Student: The target is an HTH iclR-type domain-containing protein from Porphyrobacter sp. CACIAM 03H1. Its site mixes leucine, isoleucine and valine with charged and polar side chains. How can a 91-residue minibinder cover the greasy parts without leaving polar groups short of partners?

The target sequence: MINDLHRAAQSSGSYAAVNDSSYADDACLEAAKMLQAQRQKRFSYFSNRAMFTDLCWDILLCLFIGDAEARSASLGELSGAANCSPSTALRWLNVLVEEGIVRIVNHSEHVPEIGVALSAQGHSTMRRYLIDVATDSAPAMQP

The starting binder: SEEEALRDLKQNARIMAYLVPDEEDRRRFARALAEAEKAESPEEFLRALRRAIRSGSGRFQAWVIRYLEYNLERDPGAEAVRAIYEAVRRG

Computed backbone of the complex, before any changes:
């Protein structure tokens, strides 16, 4: 099938053999600058720099997405989704609770079922950050 | 360092306190933990924390053990959690 041969050539990288390495390097540089800018923009919205570990940030994104999809997250789901130990997840949850960004919403005798959500403050702050990022999301695509 | 160990112990105890399922136990333990947090060394903190946990109901103490075991089952190298667990189980 011609579509299969075309896809296989693209998959094998034969398409990139001649001049695409220079364009790919430029695209990688632009992507790196964009990611760096998005990560630095967090300092404009969150004052506690200790919460800028990758895991803490993954937790915040997971909770924002869950709230937008009308579901809370359990402690078991957060540690599973982050692929981290429970003690590591709990350490960063404690930071977020102390900052007023996250709250416990469903206490359960069964520890993995304990519910966690963004507070009203946490949701508002994340929303403002994400709007700012979305507004600036295409510096490489700007006219 | 001892300062980092103390901070880690306090952090683990605080999040546990937020998670206590029974509201009355949660409020009682939060007050007891605030007193224990005045400790200035890991050993002093663990002794105060053990007393705070052991003064609670049998149901509360059982939950604390299950909580600590849940964490250690999934992360056996969690030093602060292990230290709390060992302090609570002793004598």

Tutor: It begins by laying helices 1 and 4 across that surface. All structures and binding effects here are computed, not measured. Each trial makes replacements in the reference, meaning the best binder so far, and is compared with it.

Student: Trial 1 is L19→E/Y67→F. In helix 1, L19 rests against target I104 and I114; in helix 4, Y67 meets target L90 and V111. Does the variant gain or lose affinity?

Tutor: It is predicted to lose a great deal, with no reliable bound arrangement. A charge beside two isoleucines is plausibly costly, though the missing tyrosine hydroxyl may also matter. The start remains the reference.

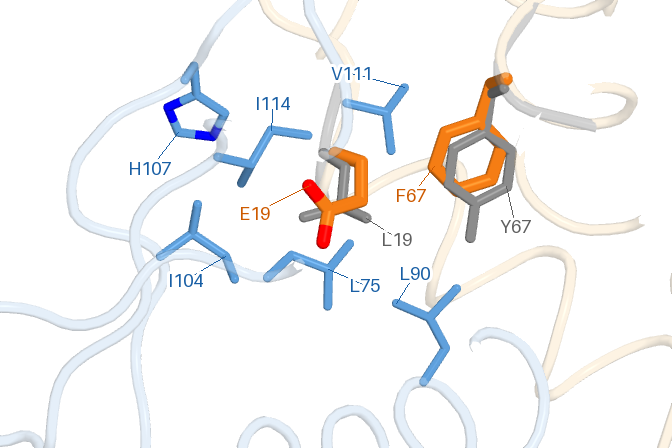
L19→E/Y67→F on the earlier pose, with old side chains gray, new ones orange, and target residues, including L90, I104, V111 and I114, blue. In every panel, a dashed line is a polar contact in that particular model; the description keeps to bonds found in a majority of the models.

Student: Trial 2 is I15→V/R26→Y. I15 in helix 1 touches target L90 and N94, and R26 in helix 2 touches target H107. Could this weaken the interaction?

Tutor: Yes, it likely weakens it severely, and no convincing complex emerges. Valine may be too short, or tyrosine may fit poorly; this trial cannot separate them.

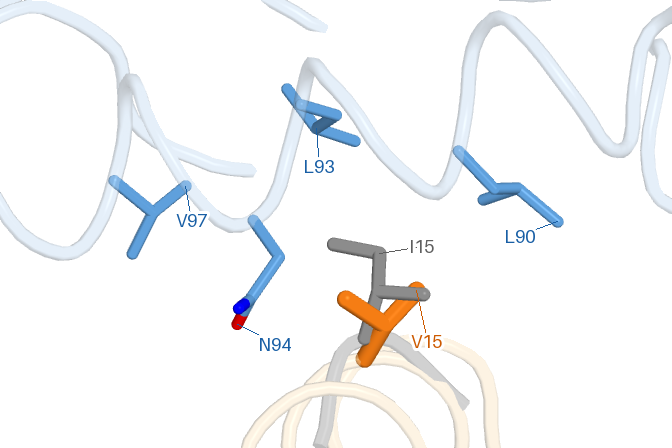
I15→V beside target L90, L93, N94 and V97.

Student: Trial 3 is L19→A/R74→D. L19 contacts target I104 and I114, while R74 in helix 4 contacts target P86. Is this likely to harm binding?

Tutor: No, it is predicted to help, and becomes the reference. A19 still reaches target I114, while D74 has no steady partner. Binder N12 gains a hydrogen bond to target N94, and binder Y67 trades target L90 for I114. A small, uncharged residue at 19 may let the helices settle differently, but either replacement could be responsible.

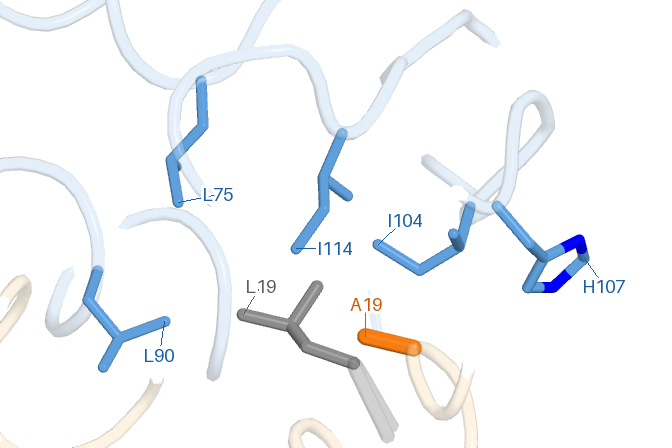
L19→A near target L90, I104, H107 and I114.

Student: Trial 4 is N12→F/W63→N. N12 in helix 1 makes that bond to target N94, and W63 in helix 4 lies against target E109. Gain, loss or neutral?

Tutor: A large predicted loss, leaving the binder without a dependable placement. Giving up a hydrogen bond and a broad ring together may loosen both helices at once.

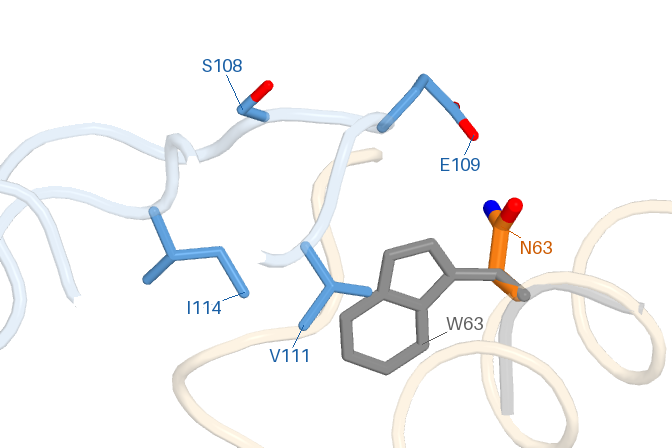
W63→N on the earlier pose, with target S108, E109, V111 and I114.

Student: Trial 5 is R14→H/Y67→I. R14 in helix 1 forms a salt bridge with target E98, and Y67 touches target V111 and I114. Would binding suffer?

Tutor: Yes, badly, according to the prediction, which yields no trustworthy complex. Histidine is shorter than arginine and mostly neutral, while isoleucine lacks tyrosine's reach, so both sets of contacts may fail.

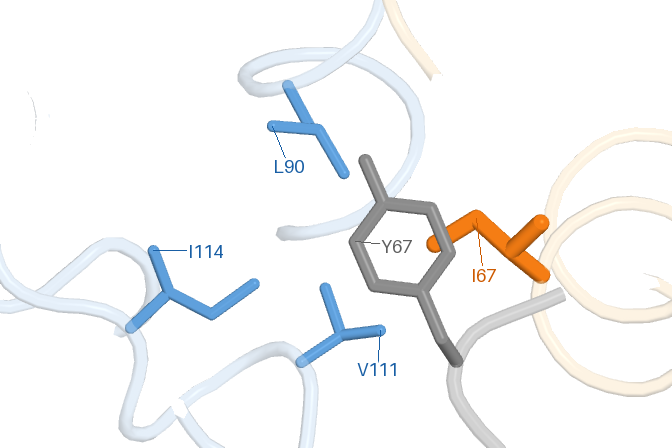
Y67→I beside target L90, V111 and I114.

Student: Trial 6 is R14→I alone, again at the partner of target E98. Is affinity gained or lost?

Tutor: Predicted affinity falls sharply, and the binding arrangement is uncertain. Isoleucine cannot pair with a carboxylate, which suggests that this reference depends on arginine's long, positive side chain.

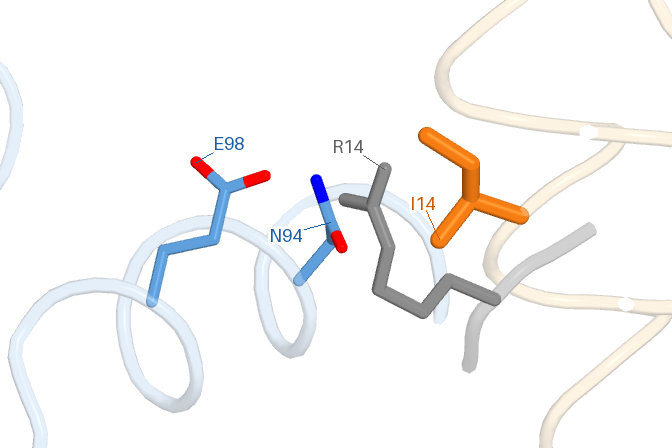
R14→I with target N94 and E98.

Student: Trial 7 is P21→K/W63→Y. P21, in the loop after helix 1, touches target S108 and E109; W63 also meets target E109. Could this weaken the interaction?

Tutor: Yes, weaker binding is expected. The binder adopts a different pose, with K21 forming a salt bridge to target E98 and Y63 lacking a lasting contact. The new ion pair apparently does not make up for leaving the old arrangement.

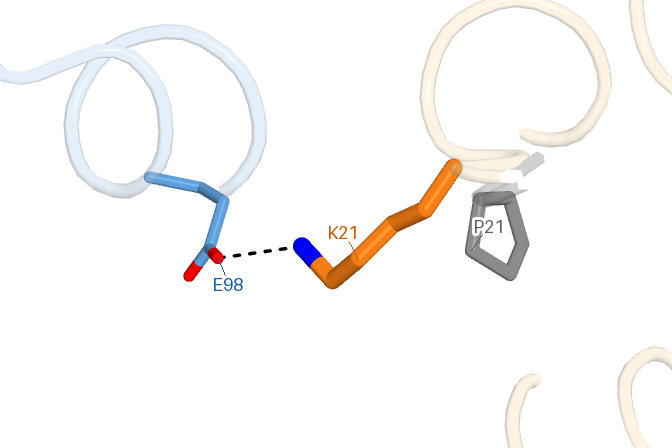
P21→K and target E98, with the old binder laid onto the new pose.

Student: Trial 8 is P21→G/N71→D. P21 sits against target S108 and E109, and N71 in helix 4 against target L90. Is this likely to be harmful?

Tutor: Yes, very harmful in the prediction, with no credible docking. Glycine may make the loop too flexible, and aspartate would put a charge against leucine.

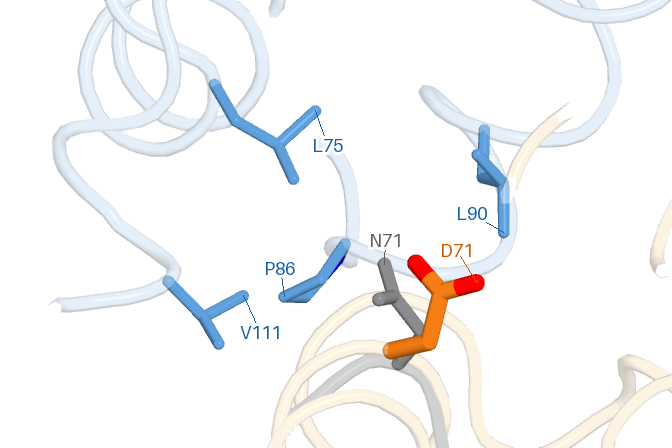
N71→D on the earlier pose, near target P86, L90 and V111.

Student: Trial 9 is N12→F/N71→I. N12 hydrogen-bonds to target N94, and N71 contacts target L90. How would you label it: gain, loss or neutral?

Tutor: A computed gain, and the new reference. F12 covers target S87, L90 and R91, while I71 meets target P86, S87 and L90. Binder D8 also gains a salt bridge to target R91. The two nonpolar side chains may form a shared patch. Since N12→F fares badly alongside W63→N, its value seems to depend on its company.

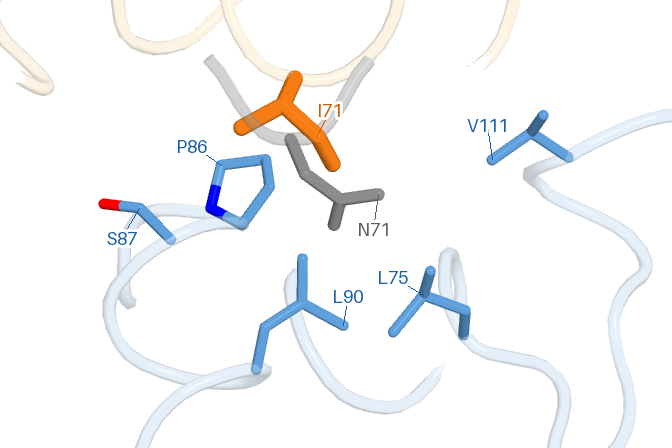
N71→I with target P86, S87 and L90.

Student: Trial 10 is I15→F/R26→K. I15 now touches target L90, L93 and N94, with a backbone hydrogen bond to the last; R26 touches target H107. Would binding suffer?

Tutor: Yes, modelled binding suffers. F15 additionally reaches target I104, but K26 only grazes target N106, and binder D8 loses its salt bridge. The larger ring may displace helix 1, or lysine may be a poor substitute for arginine's flat end.

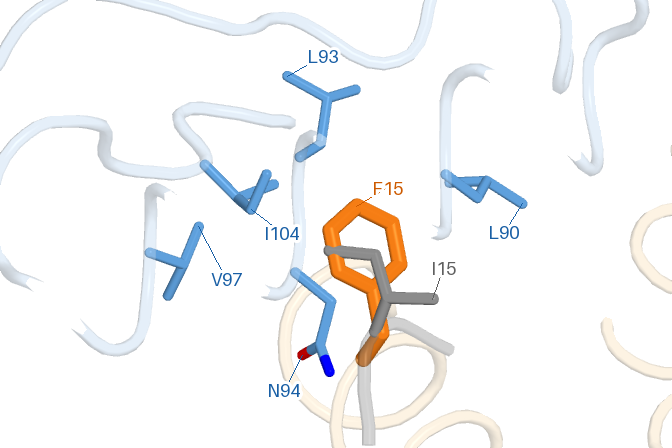
I15→F among target L90, L93, N94 and I104.

Student: Trial 11 is R26→Y alone, changing the residue against target H107. Does it gain or lose affinity?

Tutor: It loses heavily in the prediction, and no clear bound pose remains. Arginine's charge or shape may help support this edge of the interface. This replacement could also have contributed to the loss in trial 2.

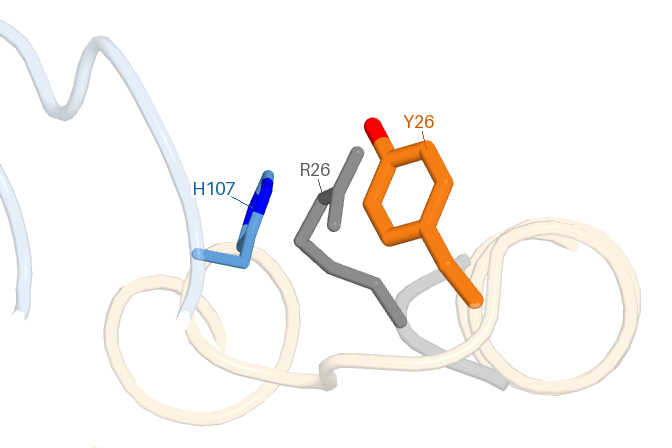
R26→Y beside target H107.

Student: Trial 12 is W63→N alone, removing the ring against target E109. Could it weaken the interaction?

Tutor: Unlikely; it is predicted to strengthen it, and becomes the reference. N63 only brushes target E109. Elsewhere, binder Q11 gains hydrogen bonds to target N94 and the backbone of target R91, and binder R14 pairs with target E98, although binder F12 and I15 lose some contacts. Shedding bulk may let the binder reseat. This variant differs from trial 4's only by N71→I, so that isoleucine appears important to the combination.

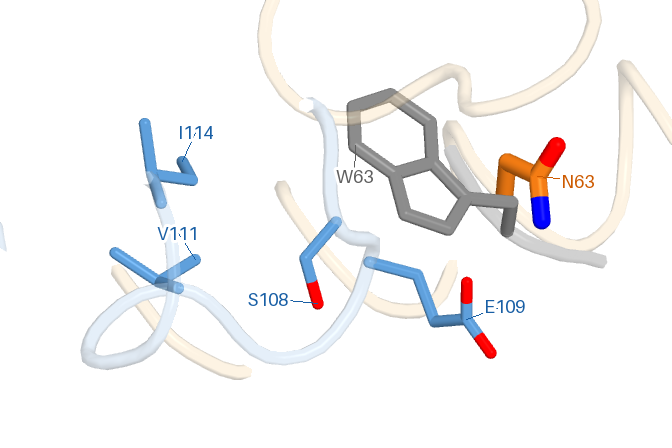
W63→N near target S108, E109, V111 and I114.

Student: Trial 13 is Q11→N/P21→I. Q11 in helix 1 makes those bonds to target R91 and N94; P21 now only skims target H107, S108 and E109. Is harm likely?

Tutor: Yes, severe harm is predicted, without a reliable complex. Asparagine may be too short to keep glutamine's bonds, and losing proline may reshape the loop.

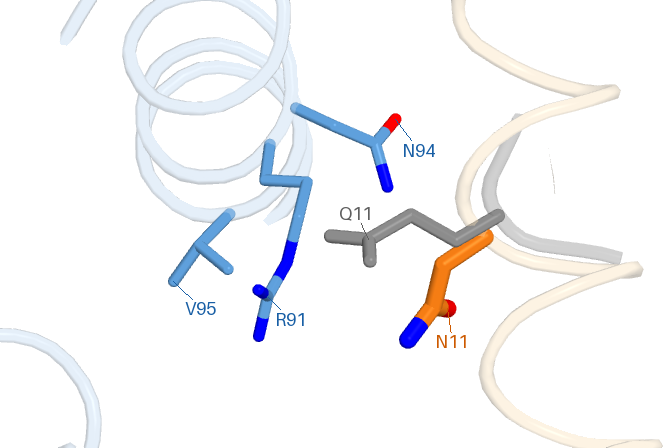
Q11→N with target R91, N94 and V95.

Student: Trial 14 is Q11→F/Y18→Q. Q11 engages target R91 and N94. Y18, also in helix 1, contacts target L90, I104 and I114, hydrogen-bonds to target N94, and pairs backbones with target S108. Gain, loss or neutral?

Tutor: A large computed loss, with the placement unresolved. Phenylalanine cannot make glutamine's side-chain hydrogen bonds, and glutamine probably covers the nonpolar patch poorly; either could explain it.

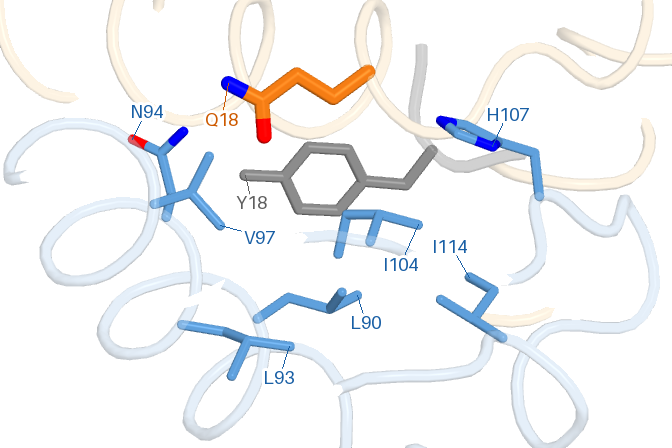
Y18→Q on the earlier pose, among target L90, N94, I104 and I114.

Student: Trial 15 is Y18→W/P21→L. Y18 occupies that same patch, and P21 lightly touches target H107 through E109. If these were made, would binding suffer?

Tutor: Yes, it is expected to suffer greatly, and no convincing pose appears. Tryptophan is aromatic but bulkier, and lacks the hydroxyl, so it may not fit. The lost proline is another possible cause.

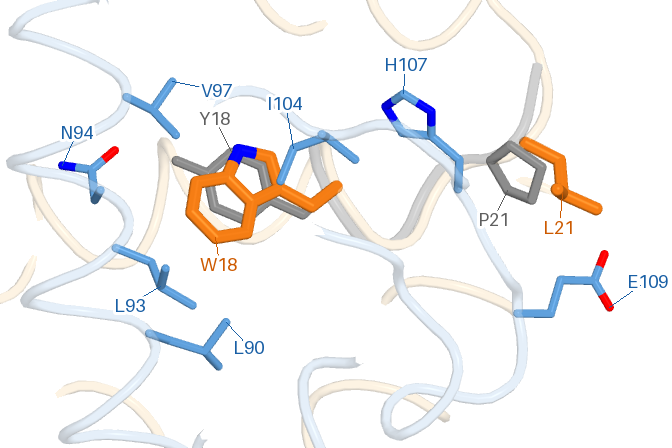
Y18→W/P21→L near target L90, N94, I104, H107 and E109.

Student: Trial 16 is P21→G/D74→E. P21 skims that target loop, and D74 now rests on target P86. Does affinity rise or fall?

Tutor: Predicted affinity falls steeply. G21 grazes target H107 and E109, and E74 keeps the contact with target P86. However, binder Q11 loses its bond to target N94, and binder Y18 loses packing against target L90 and N94. A looser loop may unsettle helix 1.

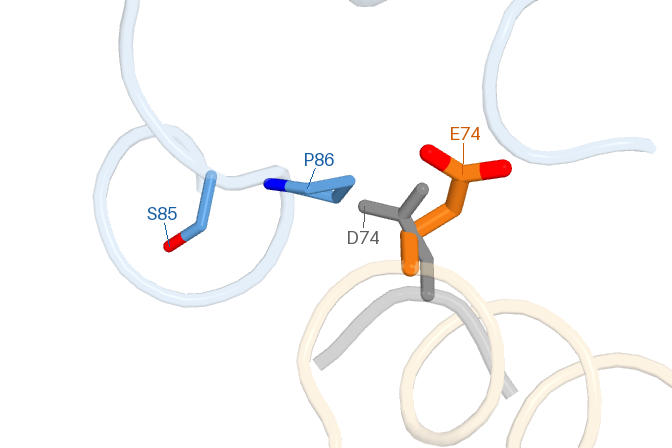
D74→E beside target S85 and P86.

Student: Trial 17 is D74→E/A78→H. D74 contacts target P86, and A78, in the loop after helix 4, just reaches target S87. Could this weaken the interaction?

Tutor: Unlikely; stronger binding is predicted, making this the reference. E74 stays on target P86, and H78 lightly touches target S87 and R91. Binder P21 gains packing against target E109, while binder Y18 and A19 lose backbone hydrogen bonds. These contacts do not readily explain the gain, but the outcome points toward glycine as the problem in trial 16.

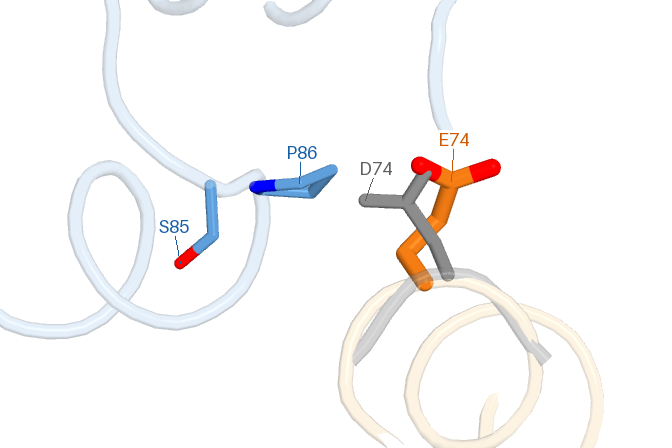
D74→E with target S85 and P86.

Student: Trial 18 is Y18→L/Y67→L. Y18 hydrogen-bonds to target N94 and touches target I104 and I114; Y67 meets target V111. Is this likely to harm binding?

Tutor: Yes, the predicted harm is large. L18 contacts target L90, L93, N94 and I104, but L67 scarcely reaches target E109 and V111. Binder D8 loses its salt bridge, and binder Q11 loses hydrogen bonds. Nonpolar contact alone apparently cannot replace tyrosine's shape and hydroxyl.

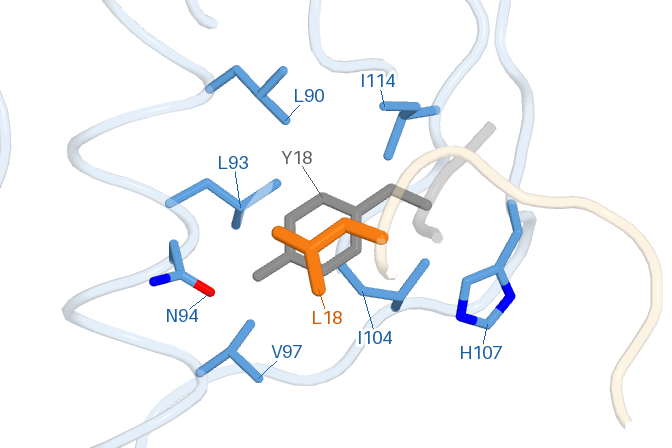
Y18→L among target L90, L93, N94, I104 and I114.

Student: Which design is best overall?

Tutor: The one from trial 17, carrying N12→F/L19→A/W63→N/N71→I/R74→E/A78→H. It is predicted to bind far better than the start, with a confidently modelled interface.

Its sequence: SEEEALRDLKQFARIMAYAVPDEEDRRRFARALAEAEKAESPEEFLRALRRAIRSGSGRFQANVIRYLEYILEEDPGHEAVRAIYEAVRRG

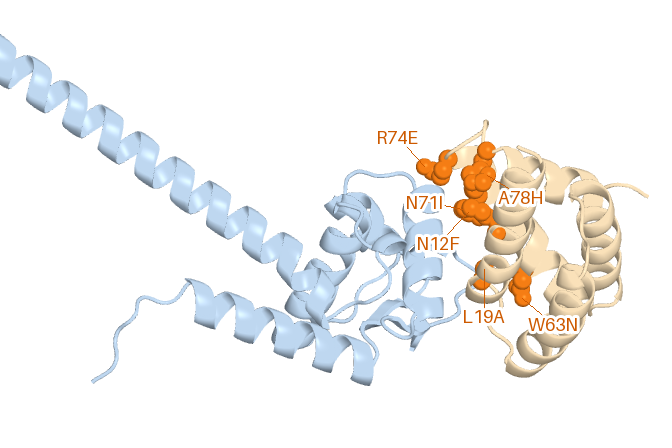
The final complex, with the target pale blue, the binder pale orange, and side chains that differ from the start as orange spheres.

Student: What does this target want from a binder?

Tutor: On helix 1, the predictions favor nonpolar packing bordered by matched polar groups. Binder F12 lies against target S87 and R91, I15 against target L90 and N94, and Y18 against target I104 and I114. Binder Q11 and Y18 hydrogen-bond to target N94, while binder D8 and R14 pair with target R91 and E98, respectively.

On helix 4, they favor tyrosines at 67 and 70 against target V111, isoleucine at 71 and, in that setting, a small polar asparagine at 63 bonding to target E109. At the edges, binder R26 meets target H107, E74 meets target P86, and D75 bonds to target S87. Some of these positions are never varied, so their preferences rest on contacts alone.

The predictions argue most directly against isoleucine at 14 and tyrosine at 26. Paired replacements also caution against negative charge at 19 or 71, resizing I15, or replacing binder Q11, Y18 or Y67. Every variant lacking binder P21 fares worse, though each carries another replacement, so the predictions favor keeping that loop's proline even where it touches little.